The target was the minor tail protein from Caudoviricetes, or possibly one domain of it: MQTHAKHPADVRDLTFGFTKFLGRTGDSIASASFTADPGLTLGSNTHTLGVATVRVSGGAVDTDYRVTCSVTTSSGQIVNRSVIVQVRDL

The starting binder was an antibody Fv: VH: EVQLVESGGGLVQPGGSLRLSCAASGFTFYKYAMNWVRQAPGKGLEWVGQIRDEDYGYTTHYAESVKGRFTISRDDSKNSLYLQMNSLKTEDTAVYYCARFDQEIYVDDYWGQGTTVTVSS VL: DIVMTQTPLSLSVTPGQPASISCKSSQSIEDILALDKLNWVLQKPGQSPQRLIYEAETRDSGVPDRFSGSGSGTDFTLKISRVEAEDVGVYYCMQSYNLFTFGQGTKLEIK

The site we will look at centered on target strands carrying Asp64, Tyr65, Arg66 and the stretch from Val79 to Arg88, flanked by the N-terminus, Asp37, and helical Lys20, Phe21 and Arg24. Binder residues are labeled heavy or light, and all others belong to the target. Numbering is sequential along each chain. Every structure and effect described here was computed, and none was measured. Each variant was built on the best design so far, the template, which at first had no reliably modelled pose.

## Heavy p.Tyr106Gln

The heavy p.Tyr106Gln variant was predicted to engage the target less strongly than the template did. An amide replaced an aromatic ring in CDR-H3, but without a reliable pose, no contact explained the loss.

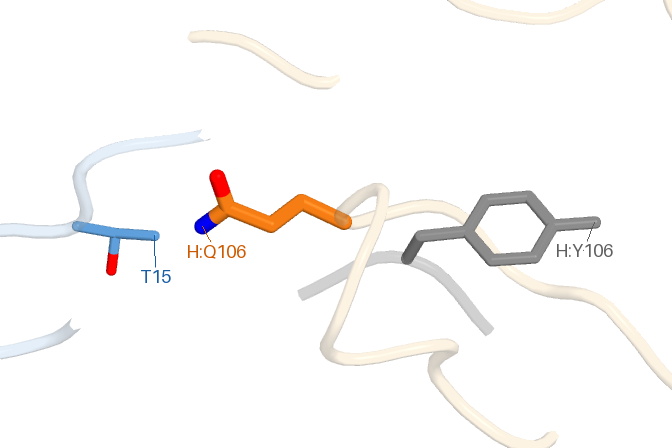
Heavy p.Tyr106Gln is overlaid near target Thr15, with the old side chain gray, the new one orange and target residues blue. Each close-up shows one of several predicted models, with close polar atoms joined by dashes; the text goes by what most predictions agree on, which may be fewer bonds.

## Heavy p.Tyr106Asp

Next came heavy p.Tyr106Asp. Predicted binding was essentially unaffected. This small acidic side chain left the pose uncertain, and the template stayed.

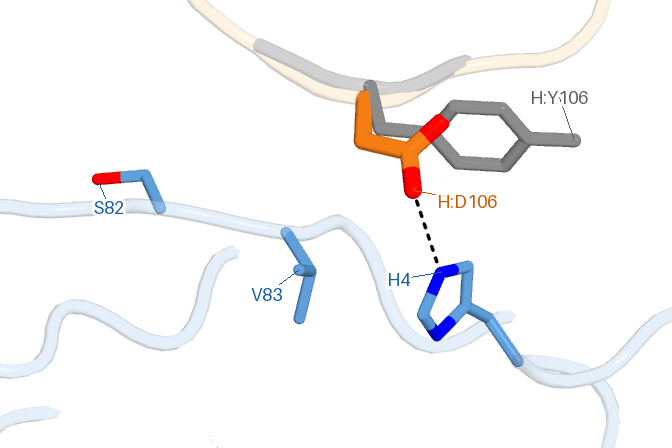
Heavy p.Tyr106Asp is shown with target His4, Ser82 and Val83.

## Heavy p.Thr28Tyr

With heavy p.Thr28Tyr, the binder was expected to grip the target worse. A bulky ring replaced a small polar side chain in CDR-H1, though the pose was too doubtful to show why that hurt.

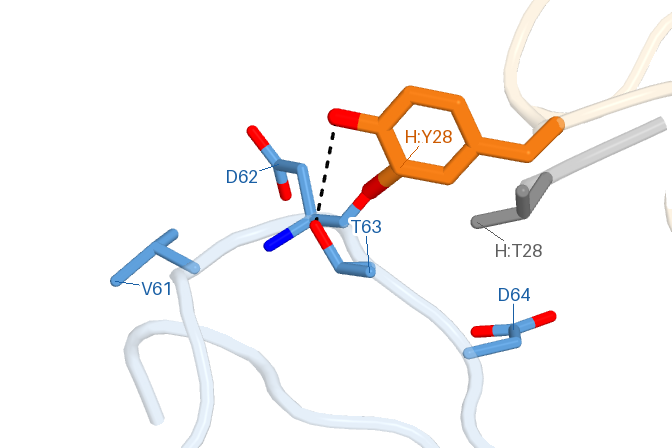
Heavy p.Thr28Tyr is shown with target Val61 through Asp64.

## Heavy p.Asp102Glu and p.Tyr106Gln

Heavy p.Asp102Glu and p.Tyr106Gln, placed in the template, shifted computed binding unfavorably. Lengthening the CDR-H3 acid did not rescue the glutamine, and the pose remained unresolved.

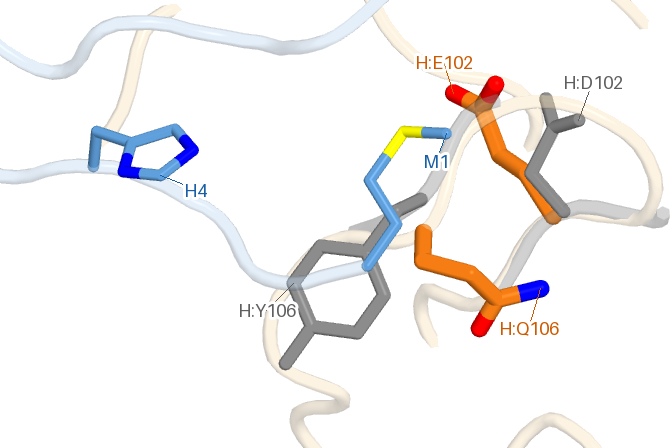
Heavy p.Asp102Glu and p.Tyr106Gln appear with target Met1 and His4.

## Heavy positions 55, 106 and 107

The variant with heavy p.Asp55Ala, p.Tyr106Glu and p.Val107Ala was predicted to engage less strongly than the template. CDR-H2 lost an acid, while CDR-H3 gained one and shed hydrophobic bulk. With no dependable contacts, we cannot single out a cause.

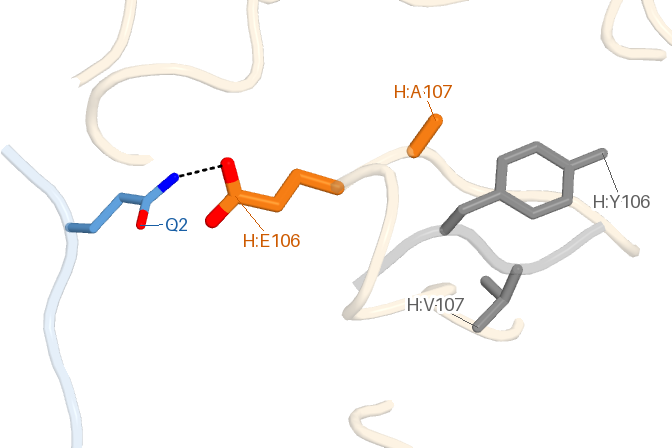
Heavy p.Tyr106Glu and p.Val107Ala are overlaid near target Gln2.

## Heavy p.Lys31Ile

We turn to heavy p.Lys31Ile, in CDR-H1. Predicted binding was enhanced, and this variant became the template. Where the lysine design had lacked a clear placement, heavy Ile31 rested against Asp64 and Tyr65, and its backbone hydrogen-bonded to Arg66. A compact hydrophobe probably suited this strand surface better than a flexible positive charge near Arg66.

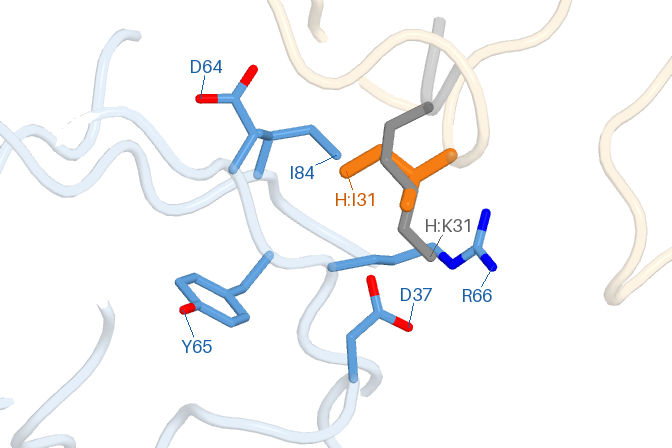
Heavy p.Lys31Ile is shown with target Asp64, Tyr65, Arg66 and Ile84.

## Heavy p.Val107Ala

With heavy p.Val107Ala, the modelled grip was far worse. The valine had only grazed Ile84, yet trimming it left no credible pose. So slight a contact hardly explains the loss; perhaps the branched side chain also helped shape CDR-H3.

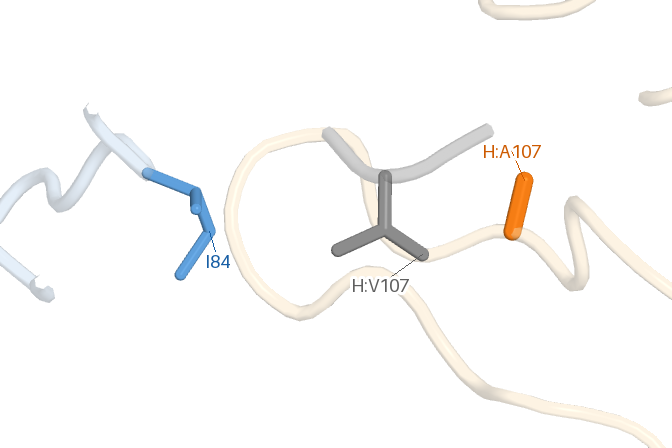
Heavy p.Val107Ala is laid onto the template's pose beside target Ile84.

## Heavy p.Tyr106Gln revisited

Heavy p.Tyr106Gln, placed in the template carrying heavy Ile31, shifted predicted binding very unfavorably. The tyrosine had lain against Gln2, and with glutamine the pose became uncertain. Lost packing may have mattered here, although aspartate had been tolerated in the poorly placed starting design.

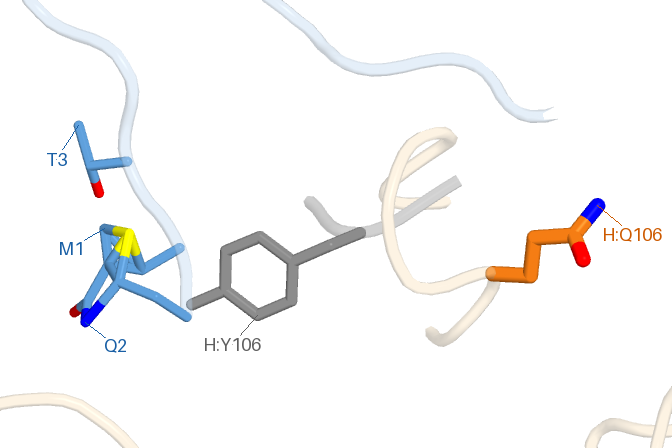
Heavy p.Tyr106Gln is laid onto the template's pose beside target Met1, Gln2 and Thr3.

## Heavy p.Ile105Leu

The heavy p.Ile105Leu variant was computed to engage far less strongly than the template. The CDR-H3 isoleucine had nestled among Arg66, Ser82, Val83 and Ile84, whereas leucine gave no trustworthy pose. These residues are isomers, so shape was the likely issue: isoleucine branches at the beta carbon, which alters packing and favors an extended backbone.

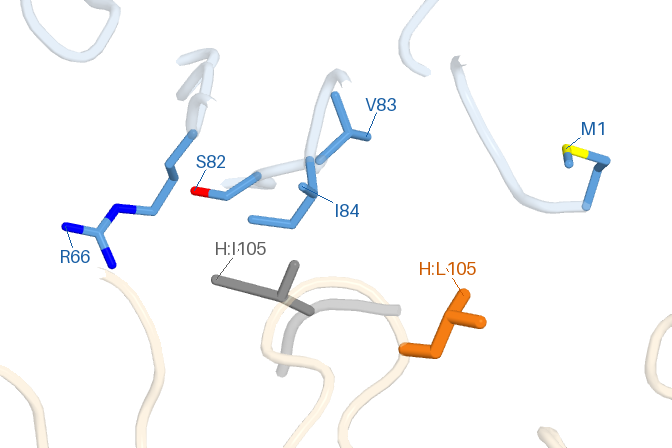
Heavy p.Ile105Leu is laid onto the template's pose among target Arg66, Ser82, Val83 and Ile84.

## Heavy positions 30 and 55, light position 61

Now consider heavy p.Tyr30Ser and p.Asp55Arg with light p.Ser61Met. Predicted binding was enhanced, and all three were carried forward.

Heavy Asp55 had formed a salt bridge with Arg66 while sitting near the similarly charged Asp37. Arginine reversed the arrangement, pairing with Asp37 while approaching positive Arg66. Heavy position 30 made no consistent contact before or after, and light position 61, in CDR-L2, only brushed Gln2 either way. One electrostatic compromise had replaced another, so the contacts did not identify the source of the gain.

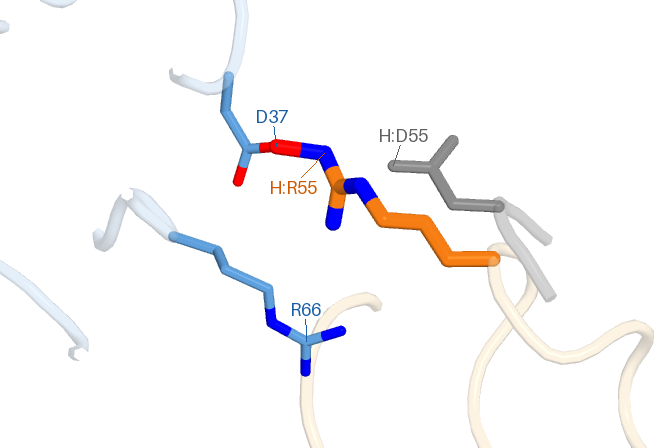
Heavy p.Asp55Arg is shown with target Asp37 and Arg66.

## Heavy positions 28, 55 and 56

With heavy p.Thr28Asp, p.Arg55Tyr and p.Tyr56Trp, the binder was predicted to grip far worse. Heavy Thr28 had packed against Asp64 and hydrogen-bonded with it, heavy Arg55 had paired with Asp37, and heavy Tyr56 had skimmed Arg66. Afterward the binder could not be placed reliably. An acid beside Asp64 and a lost salt bridge are plausible causes, but neither was isolated.

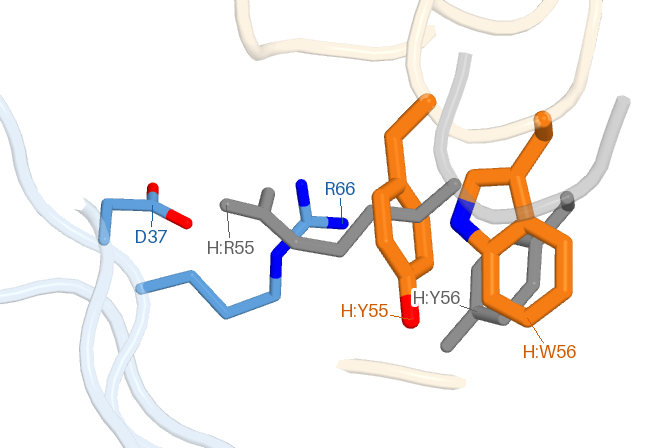
Heavy p.Arg55Tyr and p.Tyr56Trp appear with target Asp37 and Arg66.

## Heavy p.Tyr106Ile

Heavy p.Tyr106Ile, placed in the template, shifted modelled binding favorably and was kept. The tyrosine had leaned on Met1, Gln2 and Thr3. Isoleucine instead lay against Val83 and made backbone-to-backbone hydrogen bonds with Ser82 and Ile84, much as neighboring strands do. Beta branching, which the glutamine, aspartate and glutamate tried here all lacked, may have encouraged that geometry.

Elsewhere, heavy Val107 settled onto Ile84, heavy Asp108 gained a hydrogen bond to Gln86, and light Glu57 formed a salt bridge with Lys20.

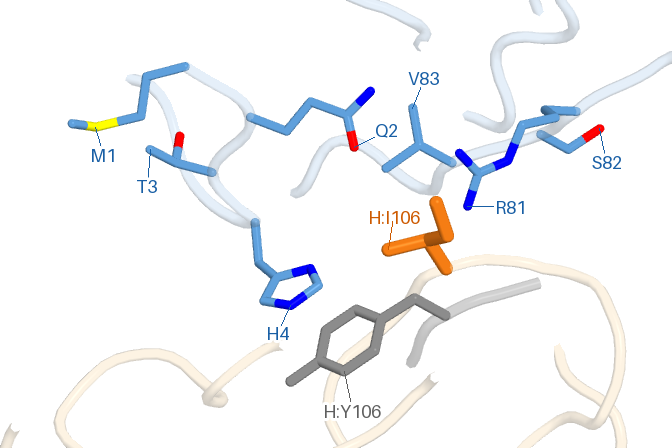
Heavy p.Tyr106Ile is shown with target Met1 through His4 and Arg81 through Val83.

## Heavy p.Arg55Ala and p.Ile105Leu

The variant with heavy p.Arg55Ala and p.Ile105Leu was predicted to engage far less strongly than the template. In this template heavy Arg55 had rested on Arg66 despite their shared charge, and alanine scarcely reached it. Heavy Leu105 kept contact with Ser82, Val83 and Ile84 but lost Arg66. Hydrogen bonds from heavy Tyr32 and heavy Asp108 to Gln86 disappeared, as did the backbone bond between heavy Ile106 and Ile84. Leucine had already been damaging alone, so it probably contributed.

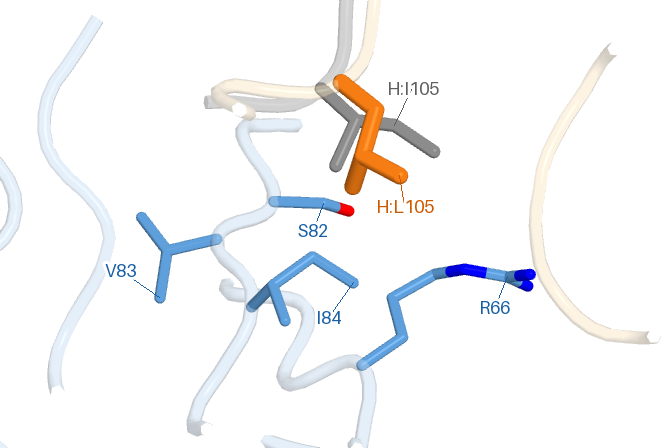
Heavy p.Ile105Leu is shown with target Arg66, Ser82, Val83 and Ile84.

## Heavy positions 26, 104 and 108

Next were heavy p.Gly26Asp, p.Glu104Leu and p.Asp108Ser. Computed binding was greatly diminished. Heavy position 26 traded a backbone hydrogen bond to Arg88 for a glancing contact, heavy position 104 lost its faint touch on Ser82, and heavy position 108 gave up its bond to Gln86 and merely grazed Thr3.

The losses spread: heavy Tyr32 let go of Gln86, heavy Ile105 left Val83, and heavy Ile106 lost its backbone bond to Ser82. This suggested a broader disturbance that we cannot assign to one substitution.

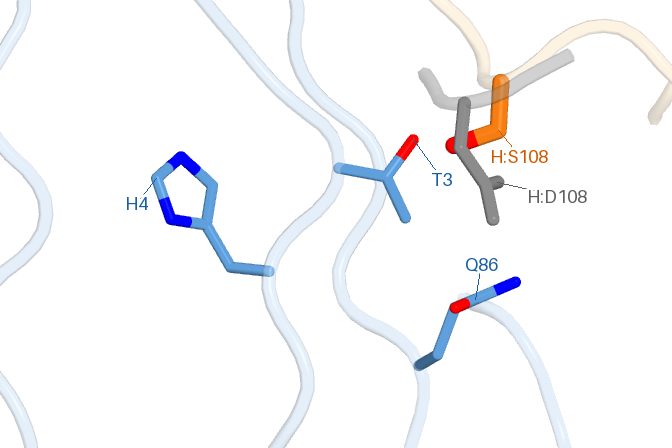
Heavy p.Asp108Ser is shown with target Thr3, His4 and Gln86.

## Heavy p.Asp102Glu and p.Glu104Asp

With heavy p.Asp102Glu and p.Glu104Asp, the binder was predicted to grip better, and both were retained. Each changed length while preserving charge. Heavy position 102 still had no lasting target contact, and heavy position 104 still only brushed Ser82. However, heavy Arg55 regained its salt bridge with Asp37, so the benefit may have been indirect, through loop positioning.

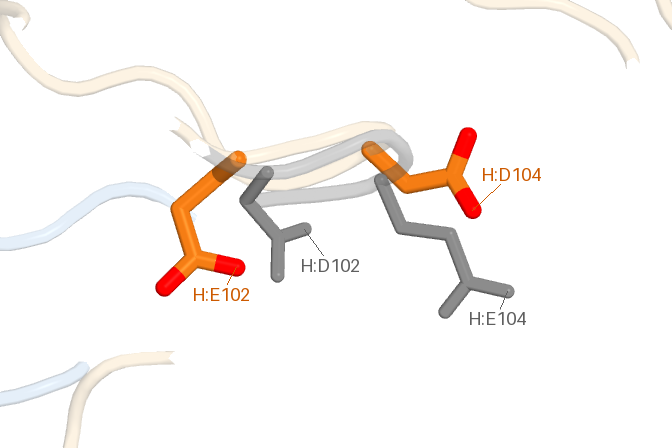
Heavy p.Asp102Glu and p.Glu104Asp are shown, with no target residue near enough to draw.

## What the predictions favored

That variant was the best overall, with a confidently modelled interface and far better predicted binding than the start. It carried heavy p.Tyr30Ser, p.Lys31Ile, p.Asp55Arg, p.Asp102Glu, p.Glu104Asp and p.Tyr106Ile, plus light p.Ser61Met.

Its sequence was: VH: EVQLVESGGGLVQPGGSLRLSCAASGFTFSIYAMNWVRQAPGKGLEWVGQIRDERYGYTTHYAESVKGRFTISRDDSKNSLYLQMNSLKTEDTAVYYCARFEQDIIVDDYWGQGTTVTVSS VL: DIVMTQTPLSLSVTPGQPASISCKSSQSIEDILALDKLNWVLQKPGQSPQRLIYEAETRDMGVPDRFSGSGSGTDFTLKISRVEAEDVGVYYCMQSYNLFTFGQGTKLEIK

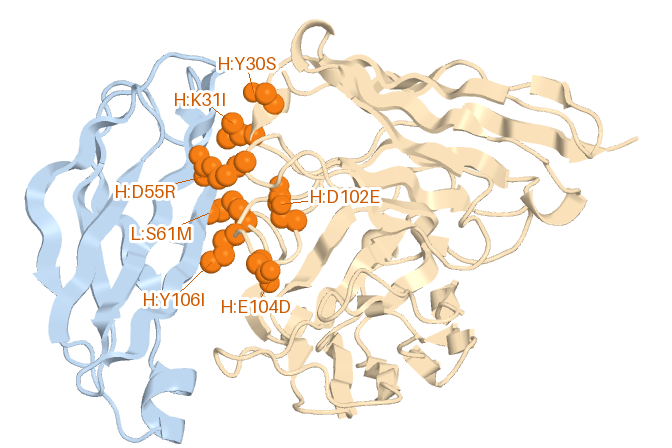
The final complex is shown with the target pale blue, the binder pale orange and the substituted side chains as orange spheres.

So what did this target want? The predictions favored beta-branched hydrophobes against its strands: isoleucine at heavy 31, 105 and 106, and valine at heavy 107, with the CDR-H3 backbone bonded to Ser82 and Ile84.

Around that core, the favored model had hydrogen bonds from heavy Gly26 to Arg88, heavy Thr28 and Tyr32 to Asp64, and heavy Tyr32 and Asp108 to Gln86. Heavy Asp53 and Arg55 offered opposite charges to Arg66 and Asp37. Light Glu30, Glu55 and Glu57 paired with Arg24, Arg81 and Lys20, respectively, and light Leu33 covered Phe21 and Val79, although these light positions were never varied.

The predictions argued against lysine at heavy 31, leucine at heavy 105, glutamine at heavy 106 and alanine at heavy 107, and more tentatively against disturbing heavy 26, 28 or 108. At the core, they favored a particular side-chain shape as well as hydrophobicity.